Mutations in a nanobody against a Methanofollis acetyltransferase

The target was a GCN5-related N-acetyltransferase from Methanofollis, possibly a single domain of it: MATVIRPYRDDDFETVMAIERGEDGSDYQSAVFVRQAGVLFPQTFFVLEHEGTAAGFTVGGGVQGDGGRAWVLRLKVRADLRGRGFGRLLLSCLLDALHDRGVAEVLLSVSPQNLPAVRLYESSGFGVAVKEEGYFGEGEDRLLMRLPPG

The starting nanobody, numbered sequentially along its chain, was: QVQLQESGGGLVQAGGSLRLSCAASERTDGIPDVGWFRQAPGREREFLAQINWRRGYTYYAESVKDRTTISRDNAKNTVYLEMNNLNADDTGIYFCAALFRPRSNPRVFRMYWGQGTQVTVSS

Predicted starting complex, target first:
């Protein structure tokens, strides 16, 4: 049973785009994000392979002009493979890579309704910094969570 | 390369407890998460728990979180799994696995597995 986390490659596009899109997402918006992330964040874009196929991915991005701060932009696992610890593995690898690049503080936003993700982030040392009503528009409340300098 | 050795398996009475050990052959001070998995006969390998080696943060599968504890002893390069209130459904081979970044290619993280240890729960 082989599990590897490695940098995103261009030939992962179709599989990663499908994971980004999920059941309800836009093909176009998902493709745009994955293509741009591959160009913009090559050092902090990882794919988890499980038994030869992509099972999930994560993307981090540094704050321009502030080398000590970054965001987790994406952390997604294929729906049929959730609950196997893959999200935690991806997050651990991203945080390690961000640390190696000099990042001290990591931030993210997550729906308060996404309880599994909130628990994952809390168990990884993130705490809720602020709750923002309508952060991405009407009905899109978010917890802004923060991993402080270690 | 890292090698993992499980121990502590065997026959356990229903309602009892198990304590498994996973010893790593080298220090994992980087980023290795160590996890425990199990495989019942005829079933896929099931995630149970994981711990971040350096920081000690833990994460548990929902199905076992109320009776399971993962812990570590960094001085001994060892991770432990304790599980209480065992029943026949807990019978299987228990594996530890570590996510490790090889020095030769620090951008790749590989999962290494132990050989497994058999746990059999009798009534």
């Amino acid at each position: 049973m082989a599990t590897v986390i490695r940098p995103y490659r261009d030939d992962d596009f179709e599989t990663v785009m499908a994971i980004e899109r999920g059941e309800d997402g836009s093909d176009y918006q998902s493709a745009v994000f994955v293509r741009q992330a591959g160009v913009l964040f090559p050092q902090t874009f990882f794919v988890l392979e499980h038994e030869g196929t992509a099972a999930g991915f994560t993307v981090g991005g540094g704050v321009q002009g502030d080398g000590g701060r970054a965001w987790v932009l994406r952390l997604k696992v294929r729906a049929d493979l959730r609950g196997r610890g893959f999200g935690r593995l991806l997050l651990s690898c991203l945080l390690d890579a961000l640390h190696d690049r000099g990042v001290a503080e990591v931030l993210l936003s997550v729906s308060p309704q996404n309880l599994p993700a909130v628990r994952l982030y809390e168990s990884s040392g993130f705490g809720v910094a602020v709750k923002e009503e309508g952060y991405f528009g009407e009905g899109e409340d978010r917890l802004l969570m923060r991993l402080p300098p270690g | 390369q890292v090698q993992l050795q499980e121990s502590g398996g065997g026959l356990v009475q229903a309602g009892g407890s198990l304590r498994l050990s996973c010893a790593a052959s080298e220090r994992t001070d980087g980023i290795p998460d160590v996890g425990w998995f199990r495989q019942a006969p005829g079933r896929e390998r099931e995630f149970l728990a994981q711990i971040n080696w350096r920081r000690g943060y833990t994460y548990y599968a929902e199905s076992v979180k109320d009776r399971t504890t993962i812990s570590r002893d960094n001085a001994k390069n060892t991770v432990y799994l304790e599980m209480n209130n065992l029943n026949a459904d807990d019978t299987g081979i228990y594996f530890c696995a570590a996510l490790f970044r090889p020095r030769s290619n620090p951008r790749v993280f590989r999962m290494y597995w132990g050989q497994g240890t058999q746990v059999t729960v009798s009534s």

All structures and binding effects described here were computed, and none was measured.

The first design, F109D in CDR3, was predicted to weaken affinity greatly. The binder's Phe109 had lain against the target's Ile5, Phe46 and Cys93, with a main-chain hydrogen bond to Ile5. With aspartate, no reliable complex emerged, probably because a small, charged group suited this greasy patch poorly. The starting sequence remained the template, the best design so far and the basis for the next.

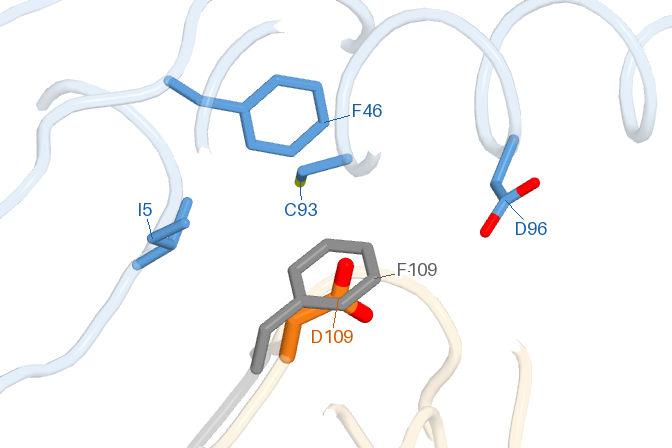
F109D near the target's Ile5, Phe46, Cys93 and Asp96, with the old side chain gray, the new one orange and target residues blue. These views use one predicted model apiece and draw its polar contacts as dashes; the description keeps to bonds found in a majority of the models.

In the T58S+L99E variant, the binder's modelled hold was much weaker, and its placement became uncertain. Thr58 in CDR2 had only grazed the target, whereas Leu99 in CDR3 had rested on the target's Leu89 and Cys93. Burying a charge there seemed the likelier problem, though neither mutation was tested alone.

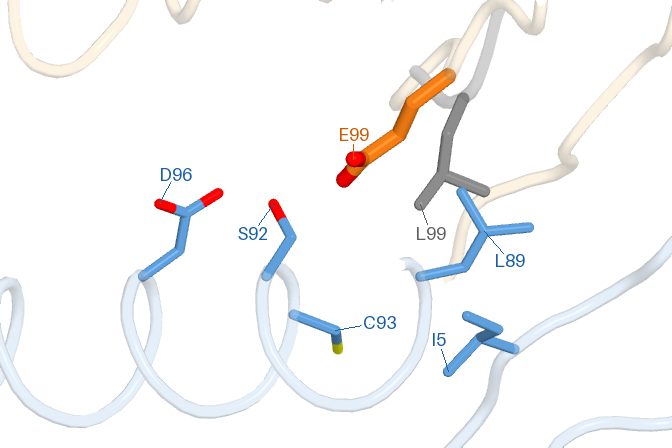
L99E with the target's Leu89, Ser92 and Cys93.

F109Y appeared to boost computed binding greatly. The binder's tyrosine kept the main-chain bond to the target's Ile5 and the contacts with Phe46 and Cys93, and added a hydrogen bond to Asp96. Its hydroxyl plausibly let the ring serve both the nonpolar patch and its acidic rim. This design became the template.

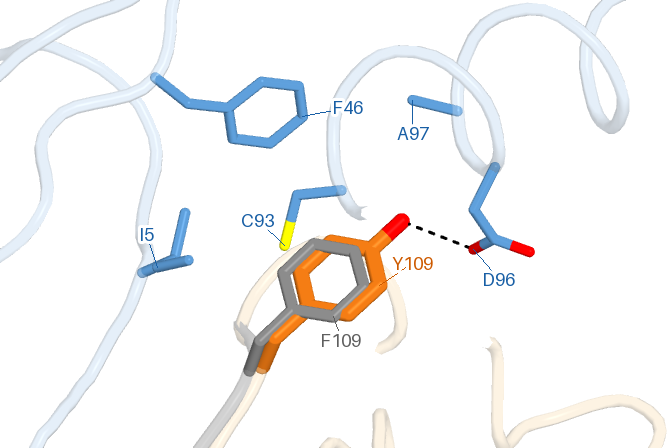
F109Y with the target's Ile5, Phe46, Cys93 and Asp96.

Y109K sharply lowered predicted affinity. The model could no longer place the binder with confidence. Lysine might have paired with the target's Asp96, but a flexible, charged chain was presumably no substitute for a ring against Phe46 and Cys93.

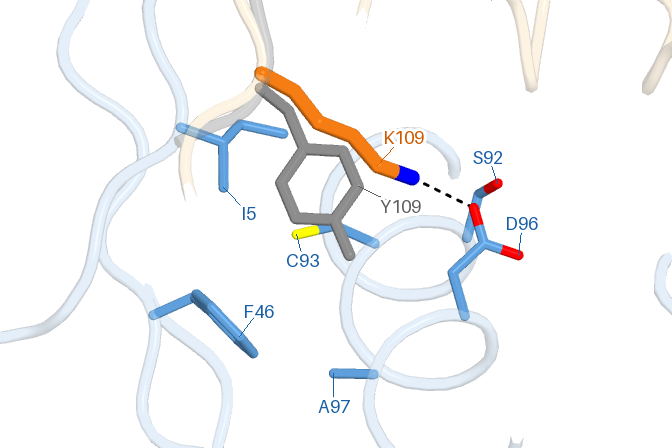
Y109K with the target's Ile5, Phe46, Cys93 and Asp96.

With R55Y+Y109L, the expected hold was far weaker. In CDR2, Arg55 had touched the target's Leu147 and bonded to the Pro148 backbone, while tyrosine found no lasting partner. The binder's Leu109 still reached the target's Ile5 backbone and Cys93 but lost Phe46 and Asp96. The whole binder also shifted, and either mutation could have been responsible.

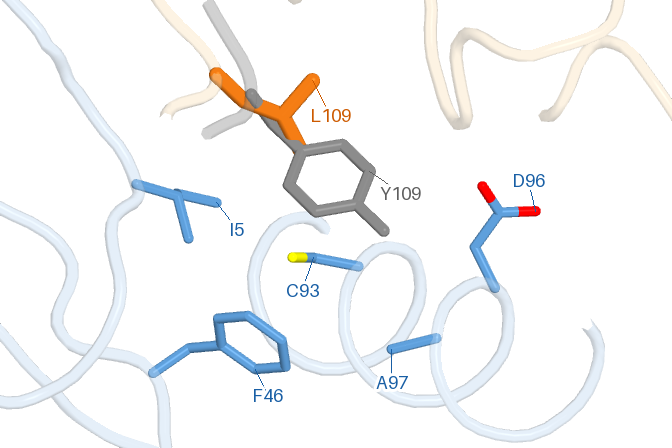
Y109L with the target's Ile5, Phe46, Cys93 and Asp96.

Y109P appeared to compromise modelled binding severely. No dependable binding mode was found. Proline has neither an aromatic ring nor a backbone NH, so it probably disrupted both the side-chain packing and the main-chain pairing with the target's Ile5.

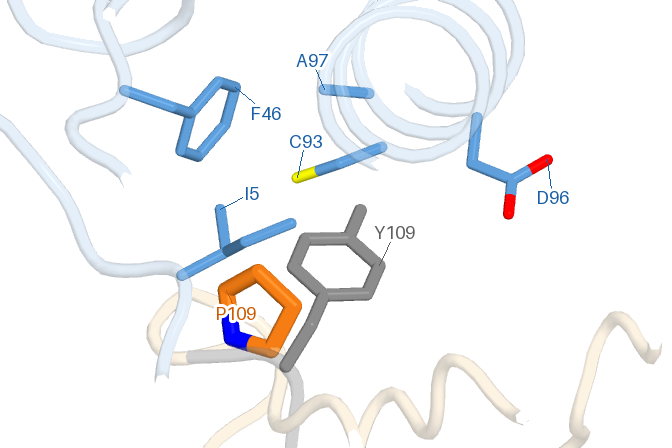
Y109P with the target's Ile5, Phe46 and Cys93.

R54S+R110E cut predicted affinity by a large margin. Arg54 in CDR2 had formed a salt bridge with the target's Asp96 and a hydrogen bond with His99, and the short serine held neither. In CDR3, Arg110 had leaned on the target's Val4, which glutamate merely brushed. Both losses may have contributed.

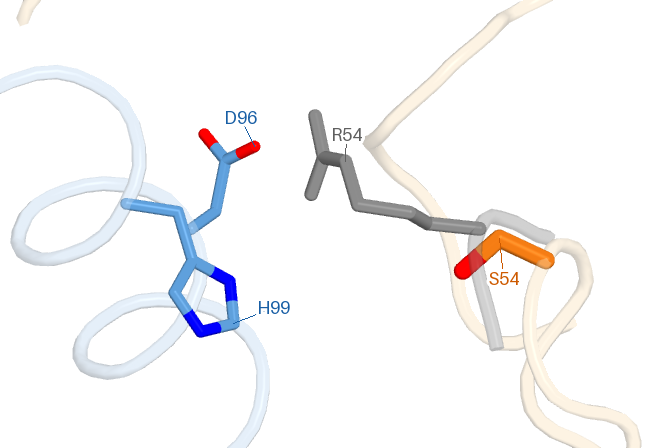
R54S with the target's Asp96 and His99.

In the Y59E variant, the computed hold was much weaker. Tyr59 in CDR2 had lain against the target's Arg88 and Ser123. Glutamate gained a salt bridge to Arg88 but gave up Ser123, and the binder's Arg54 lost its bridge to the target's Asp96. An exposed ion pair apparently could not replace the ring's broad contact.

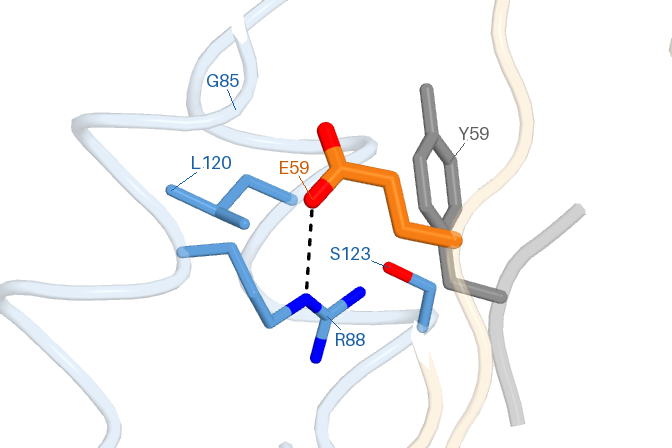
Y59E with the target's Arg88, Leu120 and Ser123.

P32H+R101I appeared to reduce predicted binding. In CDR1, histidine extended Pro32's contact with the target's Asp96 to Ser92 and Cys93. In CDR3, however, isoleucine gave up Arg101's salt bridges to the target's Asp96 and Asp100, and the binder's Arg55 also let go. The added contact evidently did not compensate.

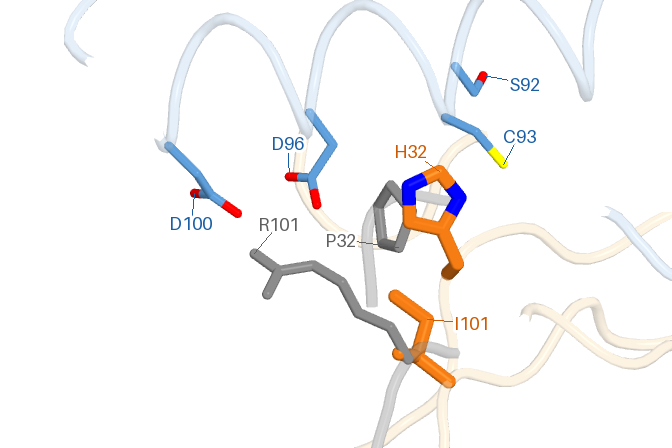
P32H+R101I with the target's Ser92, Cys93, Asp96 and Asp100.

Y57F+R101K weakened modelled affinity. Phe57 in CDR2 stayed against the target's Ser124 and Gly125 and gained a backbone hydrogen bond with Arg88, while the binder's Lys101 preserved the bridges to the target's Asp96 and Asp100. The contacts did not explain the decline.

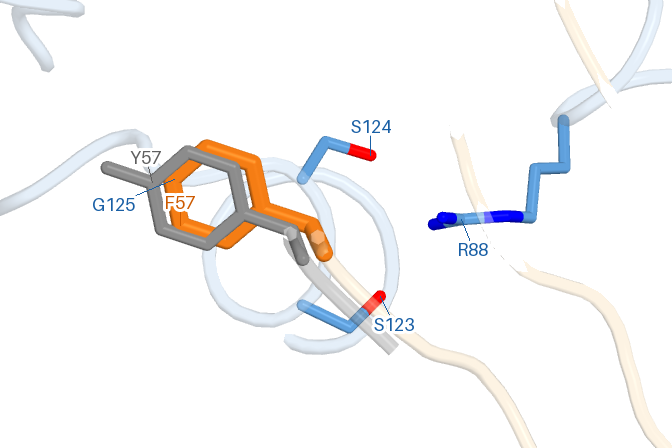
Y57F with the target's Arg88, Ser124 and Gly125.

With R101L+Y109W, the predicted hold was far weaker. The binder's Leu101 abandoned the salt bridges to the target's Asp96 and Asp100. Trp109 covered the target's Ile5, Phe46 and Cys93 but lacked tyrosine's hydrogen bond to Asp96. Losing grip on that aspartate from both positions may have been the cost.

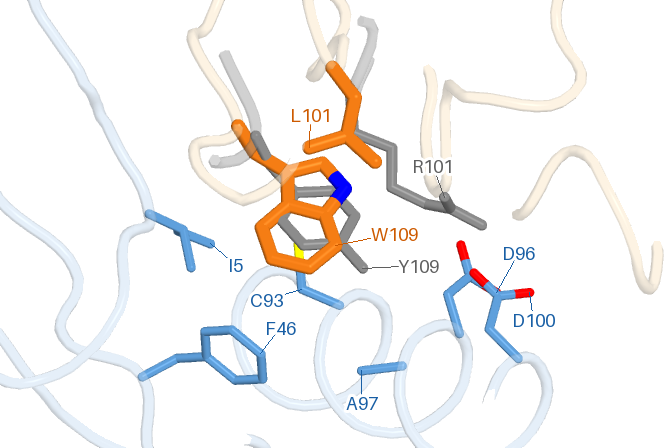
R101L+Y109W with the target's Phe46, Cys93, Asp96 and Asp100.

R54Q+M111T appeared to damage computed binding heavily. Like serine before it, the binder's neutral Gln54 failed to hold the target's Asp96 and His99. Thr111 in CDR3 still touched the target's Leu89 but lost Met111's main-chain bond to Thr3. The result was consistent with a need for arginine at 54, although the lost backbone pairing could also have mattered.

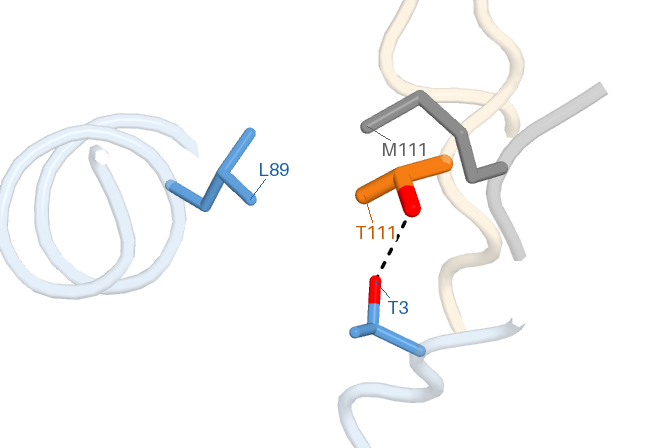
M111T with the target's Thr3 and Leu89.

P32T+D33N in CDR1 improved predicted affinity. The binder's Thr32 made less contact with the target's Asp96 than proline had, while Asn33 kept aspartate's hydrogen bond to the target's Ser92 and also settled against Leu89. A neutral amide may have sat more comfortably beside that leucine, though the credit belonged to the pair. Elsewhere, Arg55 released the target's Leu147, and framework Glu44 and Phe47 engaged the target's Arg84. This design became the template.

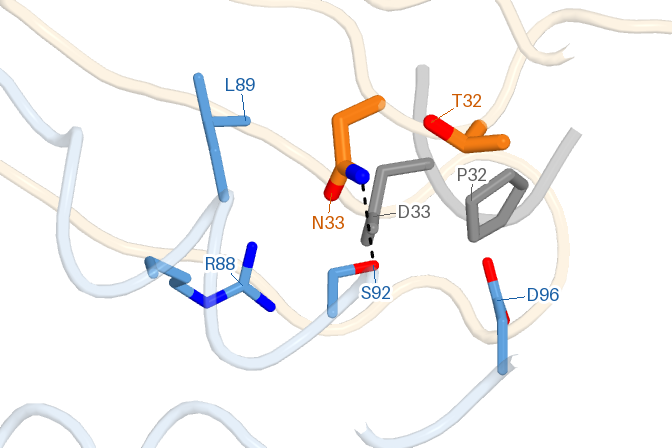
P32T+D33N with the target's Leu89, Ser92 and Asp96.

In the T32D+Y59H variant, the expected hold was much weaker, with no trustworthy placement of the binder. Thr32 had been just within reach of the target's Asp96, so aspartate there risked repulsion. The binder's Tyr59 had spanned the target's Arg88, Leu120 and Ser123, a surface the smaller histidine might have covered less well.

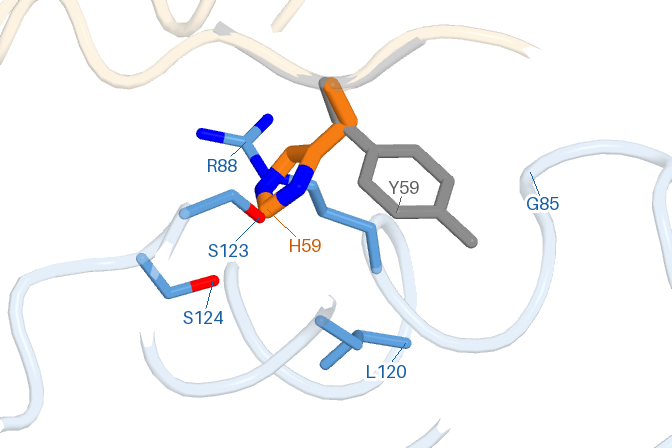
Y59H, with the variant laid onto the template's pose, near the target's Arg88, Leu120 and Ser123.

G30R in CDR1 appeared to impair modelled binding. Neither glycine nor arginine contacted the target consistently, but the binder's Tyr59 slid from the target's Leu120 and Ser123 toward Gly85. The effect was presumably indirect, perhaps because the loop depended on glycine's flexibility.

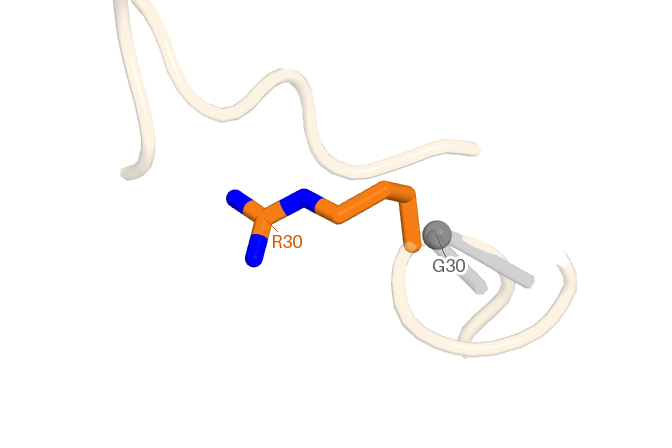
G30R, with no target residue close enough to be drawn.

N33R+R107M greatly lowered computed affinity. The binder's Arg33 kept the bond to the target's Ser92 and gained a salt bridge to Asp96, but left Leu89. In CDR3, Met107 retained the target's Pro7 and Gln43 and added Phe46, yet lost Arg107's hydrogen bond to the Pro42 backbone. The binder's Gln50 also lost its bond to the target's Gly85 backbone, so the new contacts may have come at the expense of overall fit.

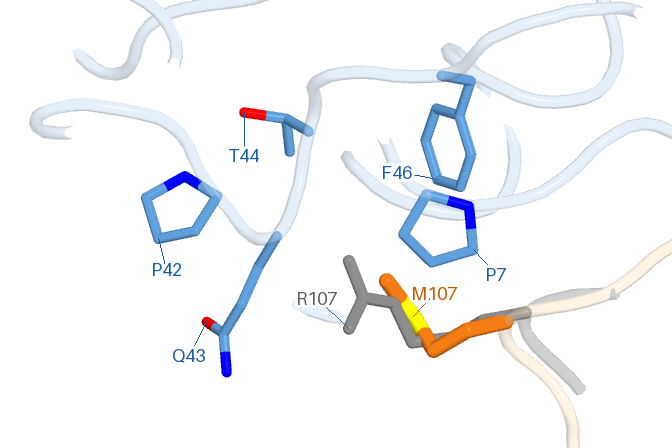
R107M with the target's Pro7, Pro42, Gln43 and Phe46.

With N52E+R101A, the predicted hold was stronger. Glu52 in CDR2 kept asparagine's hydrogen bond to the target's Ser92 and added close contact and a salt bridge with Arg88. The binder's Arg101, by then bridging only to the target's Asp100, gave way to an alanine with no stable contact. Pairing with Arg88 while leaving Tyr59 in place was the likely benefit, although it was not isolated. Arg101 was evidently dispensable in this setting, a caution against blaming earlier declines on its loss alone. Both mutations were kept.

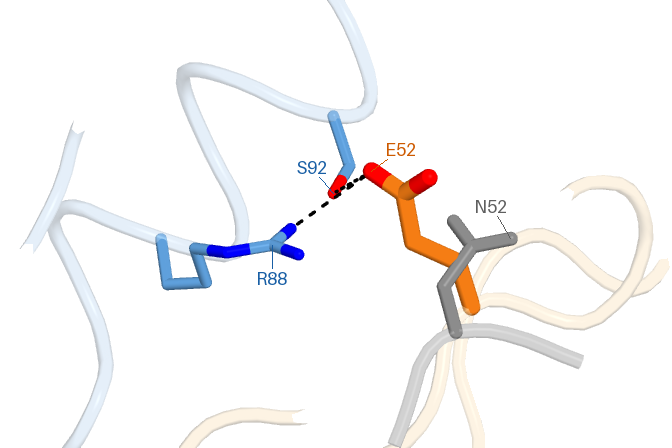
N52E with the target's Arg88 and Ser92.

That design, carrying P32T+D33N+N52E+R101A+F109Y, was the best overall, with a confidently modelled interface and far better predicted binding than the start. Its sequence was: QVQLQESGGGLVQAGGSLRLSCAASERTDGITNVGWFRQAPGREREFLAQIEWRRGYTYYAESVKDRTTISRDNAKNTVYLEMNNLNADDTGIYFCAALFAPRSNPRVYRMYWGQGTQVTVSS

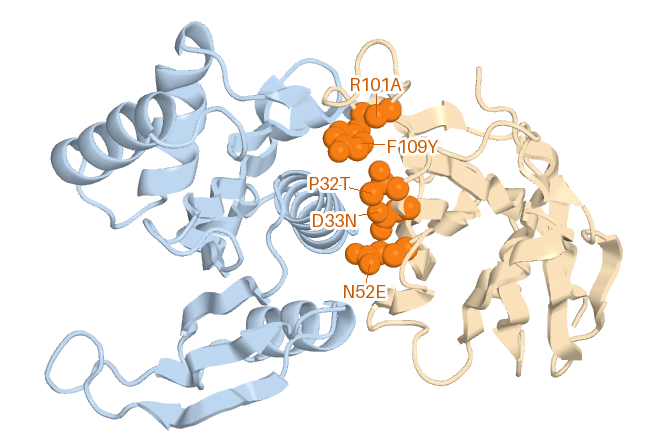
The final complex, with the target pale blue, the binder pale orange and side chains that differ from the start as orange spheres.

Overall, the predictions favored a CDR3 that paired its main chain with the target's Thr3 and Ile5 through binder positions 111 and 109. Tyrosine did best at 109, offering a ring to the nonpolar patch around the target's Cys93 and a hydrogen bond to Asp96. Along that same target helix, the favored binder residues were leucine at 99 and asparagine at 33 beside Leu89, glutamate at 52 facing Arg88 and Ser92, and arginine at 54 facing Asp96. The binder's Tyr57 and Tyr59 covered the target's surface from Leu120 to Gly125, and Arg107 bonded to the target's Pro42 backbone, though several of these preferences rested on paired mutations.

The predictions disfavored charge or proline at binder position 109, replacing Gly30 with arginine and, less certainly, acid at 32 or 99. Added salt bridges did not rescue designs that gave up existing packing, as at 59 and 33, whereas one accompanied a gain at 52, where the existing contact survived.